A site that mixes exposed hydrophobic side chains with charged ones poses a chemical problem: a binder has to cover the greasy surface without stranding polar groups away from water. The bacterial iron-sulfur cluster insertion protein ErpA presented such a site, spread over helix, strands and loops, to a nanobody of 118 residues.

The target sequence: MITLTDKAAVKVKQLLESENATELALRVAVRPGGCSGYSYEMFFDGEFAADDLVQTFGDVKVVVDPASLQLLEGANLDYNDGLQDAGFKITNPNASRSCGCGQSFS

The starting nanobody: EVQLVESGGGVVQPGRSLRLSCAASGFKISLYFMHWVRQAPGKGLEWIGNINSDGNTDYNPSLKSLVTISRDDSTNTLYLQMNSLRAEDTAIYYCARQNFFGGEFDYWGKGTLVTVSS

The two are predicted to dock like this:
Amino acid sequence: MITLTDKAAVKVKQLLESENATELALRVAVRPGGCSGYSYEMFFDGEFAADDLVQTFGDVKVVVDPASLQLLEGANLDYNDGLQDAGFKITNPNASRSCGCGQSFS
Amino acid sequence: EVQLVESGGGVVQPGRSLRLSCAASGFKISLYFMHWVRQAPGKGLEWIGNINSDGNTDYNPSLKSLVTISRDDSTNTLYLQMNSLRAEDTAIYYCARQNFFGGEFDYWGKGTLVTVSS
């Protein structure tokens, strides 16, 4: 299971509504790469596999493939509106180290 | 299609003020962090400042007293007000959109040239 904060869900919903794309879900994936060996990838996706984990937060769906879920279990997704470090922030209990930018881990 | 088009550049005398515009299409600027960046001839990119989705601004400390960023959500337009222009402010000025998920800038305008010359 992963979590999406209320603030993050509101931001995603606002964007999807502005683009007339409310049927899409937020896909969160972990890929090899980045400064720490793995990187997070987030994008909007409308195609779900039968074994994807789909969770709903408010009106927003979050979708994670099974391989990525092994590295994302218990992760928290938040959105930072602060003038520094703006954007999605991932707190991942599976990470032993992260890059200073927060976009990769090992 | 996301587009950013800067305008308002030109030749201005030192000490004068100039307002640049960045017309955005294909997205709502109120949902993104929007930035102004400049590049003087032969120099690297210099960040000027941003405006966040809540309308709060942050600026390069060396430019903070000389610039103001604003936006008009009804016209989907970002502005840069520059005051007390100096020859060193001669540069191409770009607006840029920060990626929604954070980090890098995903769209840039073509730039508008400002030349400060007496």

Residues are numbered sequentially along each chain, not by an antibody scheme. Each round edited the best design so far, the incumbent, and was judged against it. However plausible, all the structures and binding effects described here were computed, not measured.

Round 1 made the edit G103→Q in the binder's CDR3, where glycine had only grazed target A86. Per the model, the edit probably enhanced recognition of the target. The glutamine formed a hydrogen bond to the A86 backbone, although binder F101 lost its contact with target F43 and its backbone bond to target F88. In this setting, the new bond may have outweighed those losses. The variant became the incumbent.

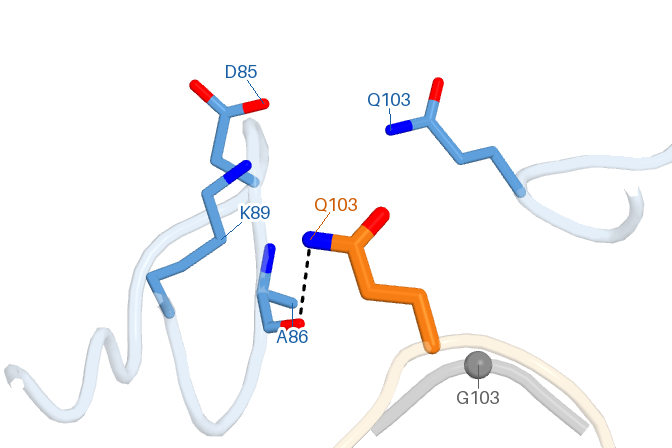
G103→Q, with the old residue in gray, the new side chain in orange and target D85, A86, K89 and Q103 in blue. The close-ups each come from a single predicted structure, whose polar contacts are dashed; some don't hold up in repeat predictions, and the text doesn't count them.

Round 2 tried N50→I + F100→L. In CDR2, N50 had made no lasting contact, while F100 in CDR3 had rested against target K11, V12, L15, Y79 and F88. The predicted outcome was a large gain in binding. I50 reached target L83, and L100 lay against L15 and F88, forming a backbone-to-backbone hydrogen bond with the latter. Target K11 traded its links to binder S53 and D54 for one to the L31 backbone. A new hydrophobic contact and a better-seated CDR3 could both have contributed, and both edits were carried forward.

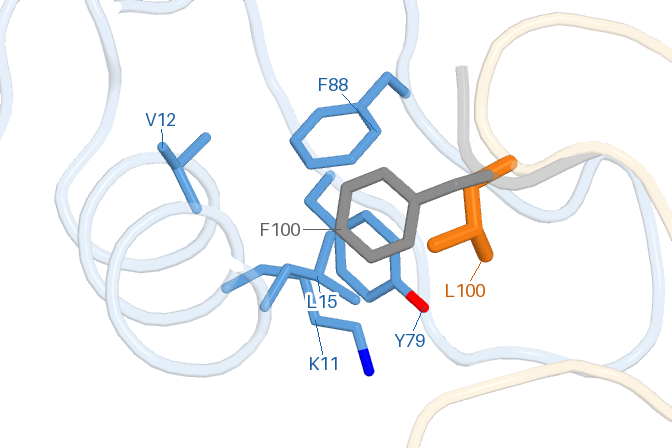
F100→L beside target K11, V12, L15, Y79 and F88.

Round 3 introduced Y32→I in CDR1, replacing a tyrosine that leaned on target L15. Should this edit be made, the model indicated, recognition would deteriorate sharply. Isoleucine scarcely reached L15, and binder F33 and D58 lost touch with target Y79 and L83, respectively. The shorter, branched side chain probably could not span the distance that the ring had covered. The incumbent stayed.

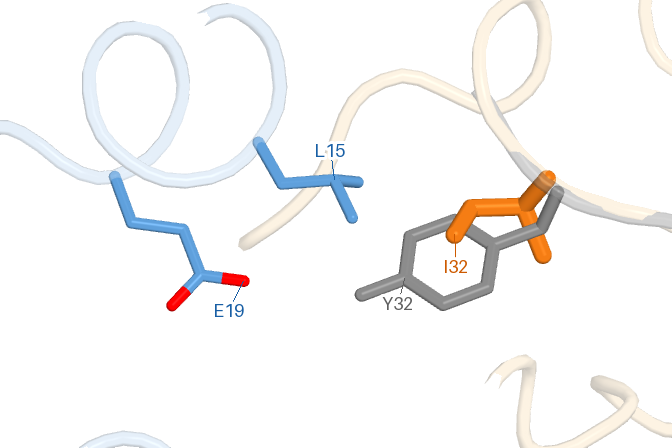
Y32→I with target L15 and E19.

Round 4 combined D54→G + L100→F. Binder D54 had sat near the like charge of target D81, and L100 had engaged target L15 and F88. Seemingly, the variant's computed affinity was far lower than the incumbent's. No reliable pose emerged, so contacts could not explain the result or divide the blame. Any relief of charge repulsion was evidently not enough, and neither edit was kept.

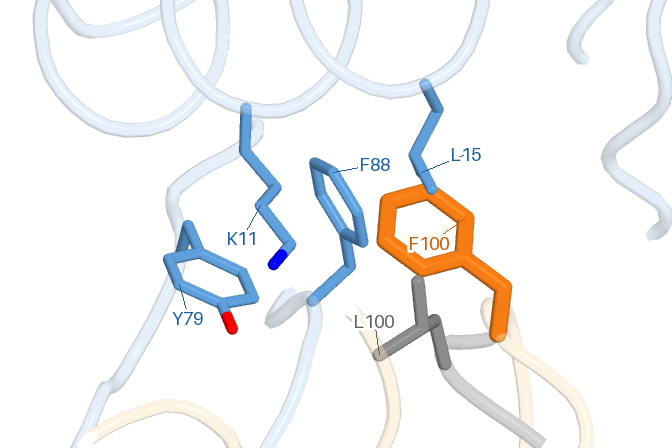
L100→F with target K11, L15, Y79 and F88.

Round 5 made N52→R + D58→Y in CDR2. N52 had hydrogen-bonded to the backbone of target D81, and both old residues had touched target L83. As a result of the pair, predicted affinity decreased greatly. Y58 still met L83, but R52 only brushed the target loop, and the nanobody shifted. CDR1 gained contacts with target E19 and A21 while losing others with K11, Q14 and L15. Arginine may have been too long for the asparagine's niche, though it was not tested alone. The pair was dropped.

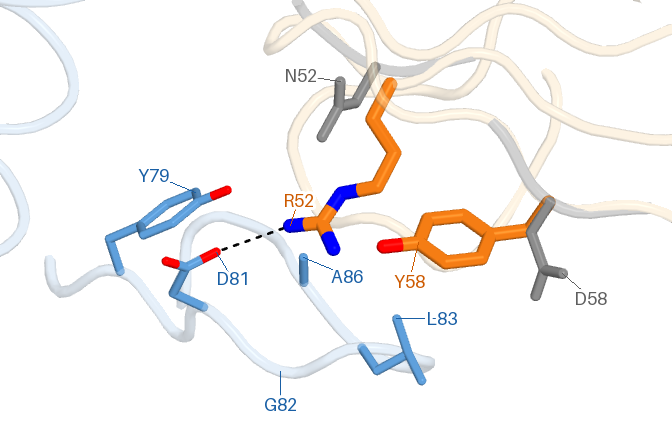
N52→R + D58→Y near target D81, G82, L83 and A86, with the old binder laid onto the new pose.

Round 6 tested L100→M, at the leucine that touched target L15 and F88 and bonded to the F88 backbone. Per the model, this probably impaired recognition. Methionine kept both packing partners and added target K11, but the backbone bond disappeared. A longer, more flexible chain may have seated the loop less well than compact leucine, which was retained.

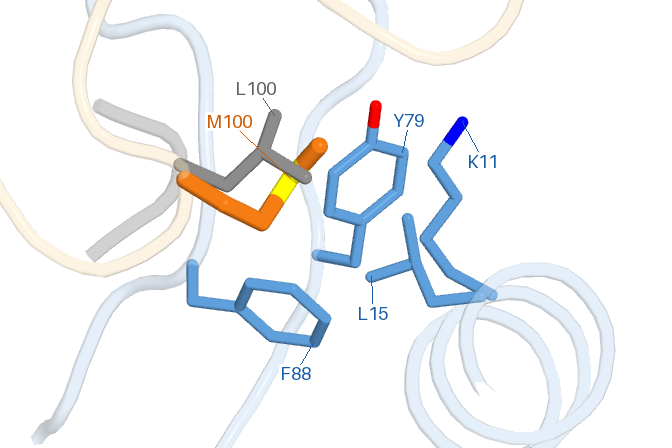
L100→M among target K11, L15, Y79 and F88.

Round 7 paired F33→A + N56→D. The CDR1 ring of F33 had covered target Y79, D81 and A86, whereas N56 in CDR2 had hardly met target L83. The computed outcome was a large loss of binding. A33 made no stable contact, and binder S53 lost its hydrogen bond to D81. D56 settled against L83, and new bonds appeared to target G82, D85 and A86. These perhaps failed to repay the loss of the ring, although the added negative charge could also have hurt. The incumbent stood.

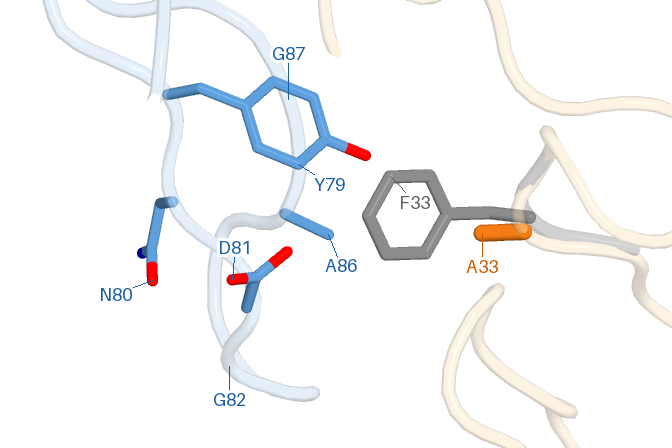
F33→A facing target Y79, D81, G82 and A86.

Round 8 applied F101→L + G102→N in CDR3. F101 had nestled among target L26, M42 and F88, while G102 had skimmed A86 and the target's own Q103. Should both edits be made, recognition was expected to deteriorate severely. L101 kept M42 and F88 but fell short of L26, and N102 only grazed target Q103. This hydrophobic patch may need the reach of phenylalanine, though a cost from the asparagine could not be excluded. Both edits were set aside.

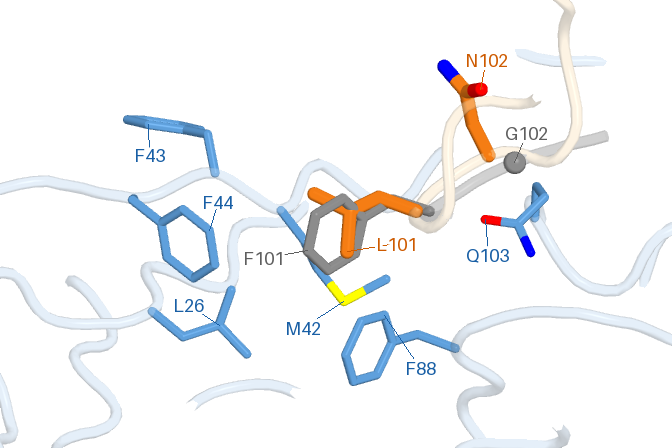
F101→L + G102→N with target L26, M42, F44, F88 and Q103.

Round 9 brought K28→Y + G102→T. In CDR1, K28 had made only glancing contact with target S18, as had G102 with target A86 and Q103. The variant's modelled affinity seemed higher than the incumbent's. Y28 lay against S18, T102 remained marginal to the interface, and binder D58 let go of target L83. A broad ring covering the helix was a plausible source of the gain, but the edits were not separated. Both entered the incumbent.

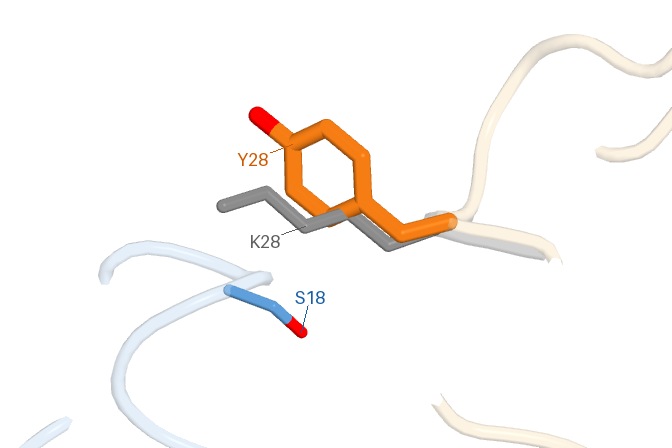
K28→Y next to target S18.

Round 10 tried L31→P + F101→Y. Binder L31 had touched target Q14 and L15, with a backbone bond to K11. F101 had contacted target L26, M42, F44 and F88, with a backbone bond to target Q103. As a result of these edits, computed affinity fell steeply. Proline preserved the leucine's contacts, but Y101 lost F44 and the bond. A new hydrogen bond from binder Y32 to target E19 did not rescue the variant, which was discarded. A hydroxyl may have suited the greasy patch poorly, or proline may have strained CDR1.

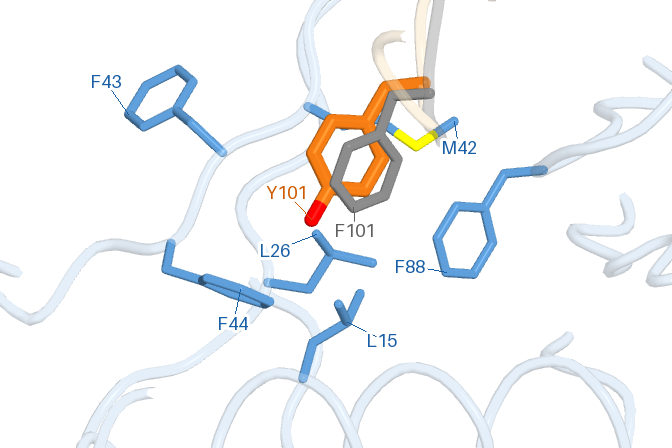
F101→Y against target L26, M42, F44 and F88.

Round 11 made F33→A + I50→N, where F33 had rested on target D81 and A86 and I50 on target L83. Per the model, the pair probably impaired recognition severely. A33 hardly reached A86, N50 found no steady partner, and binder N52 moved its hydrogen bond from the backbone of target D81 to that of G82. As in round 7, new polar contacts apparently could not replace hydrophobic cover over this loop. The incumbent was unchanged.

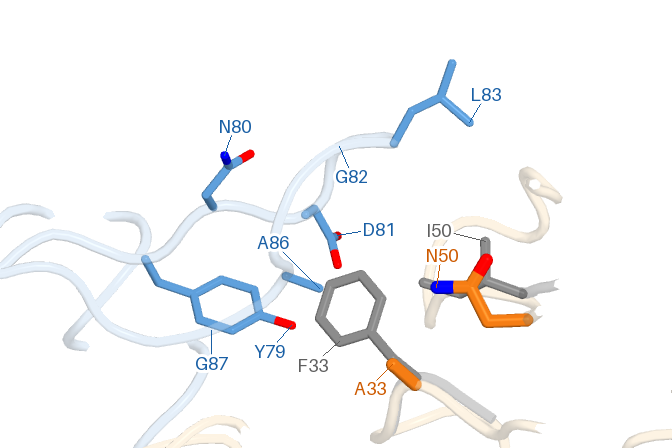
F33→A + I50→N along target Y79, D81, G82, L83 and A86.

Round 12 exchanged two side chains, F33→L + L100→F. F33 had met target D81 and A86, and L100 had met target L15 and F88. The predicted outcome was a heavy loss of binding. L33 held A86 but lost D81, while F100 reproduced the leucine's contacts, backbone bond included. Reduced cover at position 33 might have mattered, but this pair could not establish that, and it was not kept.

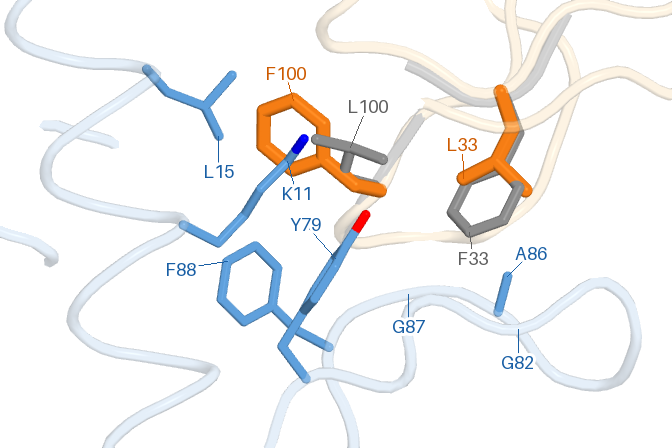
F33→L + L100→F with target L15, Y79, A86 and F88.

Round 13 took L100→F alone, again replacing the leucine against target L15 and F88. Should this single edit be made, the model forecast, recognition would deteriorate greatly. The packing partners and backbone bond were unchanged, so the contacts did not explain the loss. Together with the methionine result, it suggested that leucine's size and shape mattered beyond simple hydrophobicity. It also meant that round 12 could have fared badly without any harm from L33. Leucine stayed.

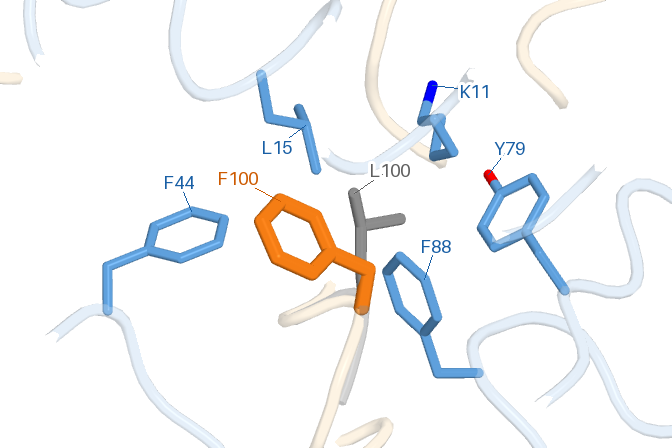
L100→F among target K11, L15, F44, Y79 and F88.

Round 14 tested L31→I, where leucine had lain along target Q14 and L15 and bonded through its backbone to K11. Seemingly, the variant's predicted affinity was about the same as the incumbent's. Isoleucine lost L15 but retained Q14 and the bond, perhaps sufficient because other binder residues also covered L15. With no clear gain, the incumbent kept L31.

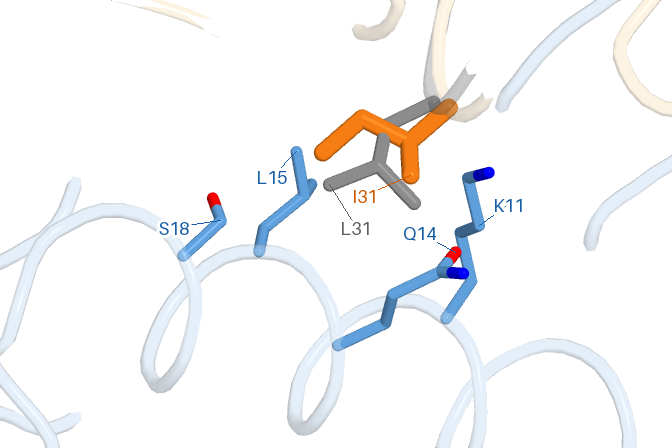
L31→I beside target K11, Q14, L15 and S18.

Round 15 combined I50→W + S53→R in CDR2. I50 had pressed on target L83, and S53 had hydrogen-bonded to target D81. As a result of the pair, modelled affinity dropped sharply. The variant could not be placed with confidence, leaving no contacts to interpret. Two much larger side chains may have crowded the target loop, however attractive an arginine near an aspartate might look. Neither was adopted.

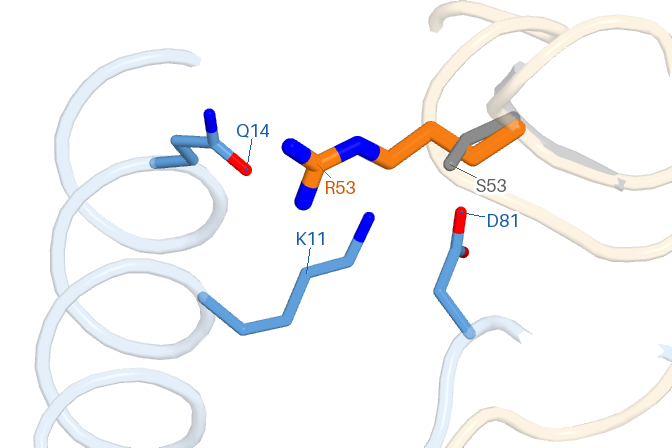
S53→R near target K11, Q14 and D81, with the variant laid onto the earlier design's pose.

Round 16 made Q103→G, removing a binder glutamine that by then hydrogen-bonded to the backbone of target F88. Per the model, this probably left recognition essentially intact. Glycine made no persistent contact, so the bond appeared dispensable. The benefit seen in round 1 may have depended on surroundings that later edits altered. The incumbent kept its glutamine.

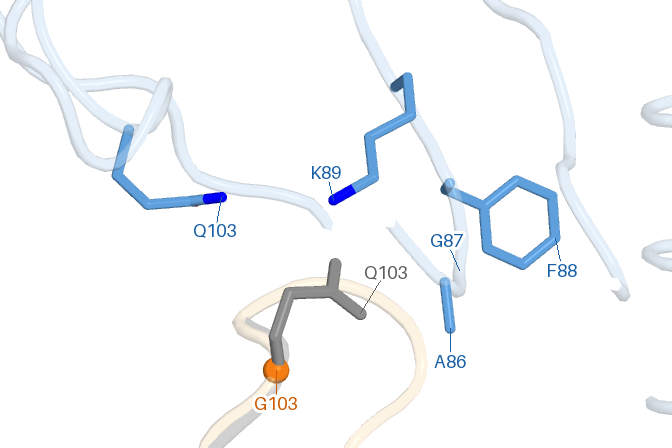
Binder Q103→G with target A86, G87, F88, K89 and Q103.

The best design overall was the incumbent established in round 9, carrying K28→Y + N50→I + F100→L + G102→T + G103→Q. It was predicted to bind far better than the start, with a confidently modelled interface.

Its sequence: EVQLVESGGGVVQPGRSLRLSCAASGFYISLYFMHWVRQAPGKGLEWIGIINSDGNTDYNPSLKSLVTISRDDSTNTLYLQMNSLRAEDTAIYYCARQNLFTQEFDYWGKGTLVTVSS

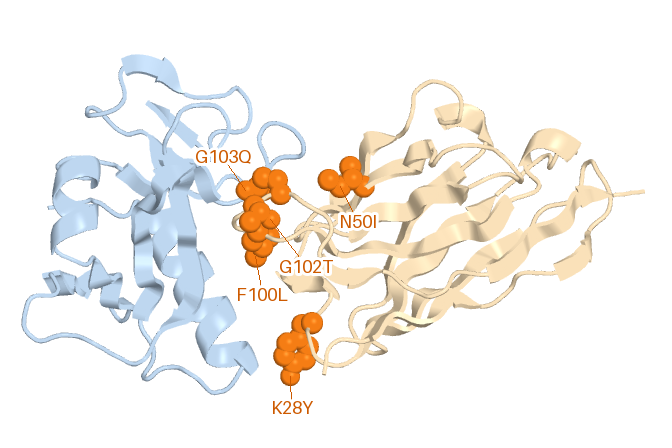
The whole final complex, with the target in pale blue, the binder in pale orange and the side chains that differ from the start as orange spheres.

For this target, the predictions favored closely fitted hydrophobic side chains supported by backbone hydrogen bonds. In CDR3, that meant leucine at 100 against target L15 and F88, and phenylalanine at 101 against target L26, M42, F44 and F88. Along the target helix, they favored tyrosine at binder position 32, accepted leucine or isoleucine at 31, and preferred tyrosine at 28, tested only alongside threonine at 102. Over the target loop from D81 to A86, the best arrangement used binder F33 and I50 for cover and the small polar N52 and S53 for hydrogen bonds, although that evidence came from paired edits. Binder position 103 ultimately tolerated either glutamine or glycine.

The clearest things to avoid were phenylalanine or methionine at 100 and isoleucine at 32. With less certainty about individual blame, the predictions also disfavored stripping the ring from 33, shortening the side chain at 101 or adding a hydroxyl to it, and putting bulky residues at 50, 52 or 53.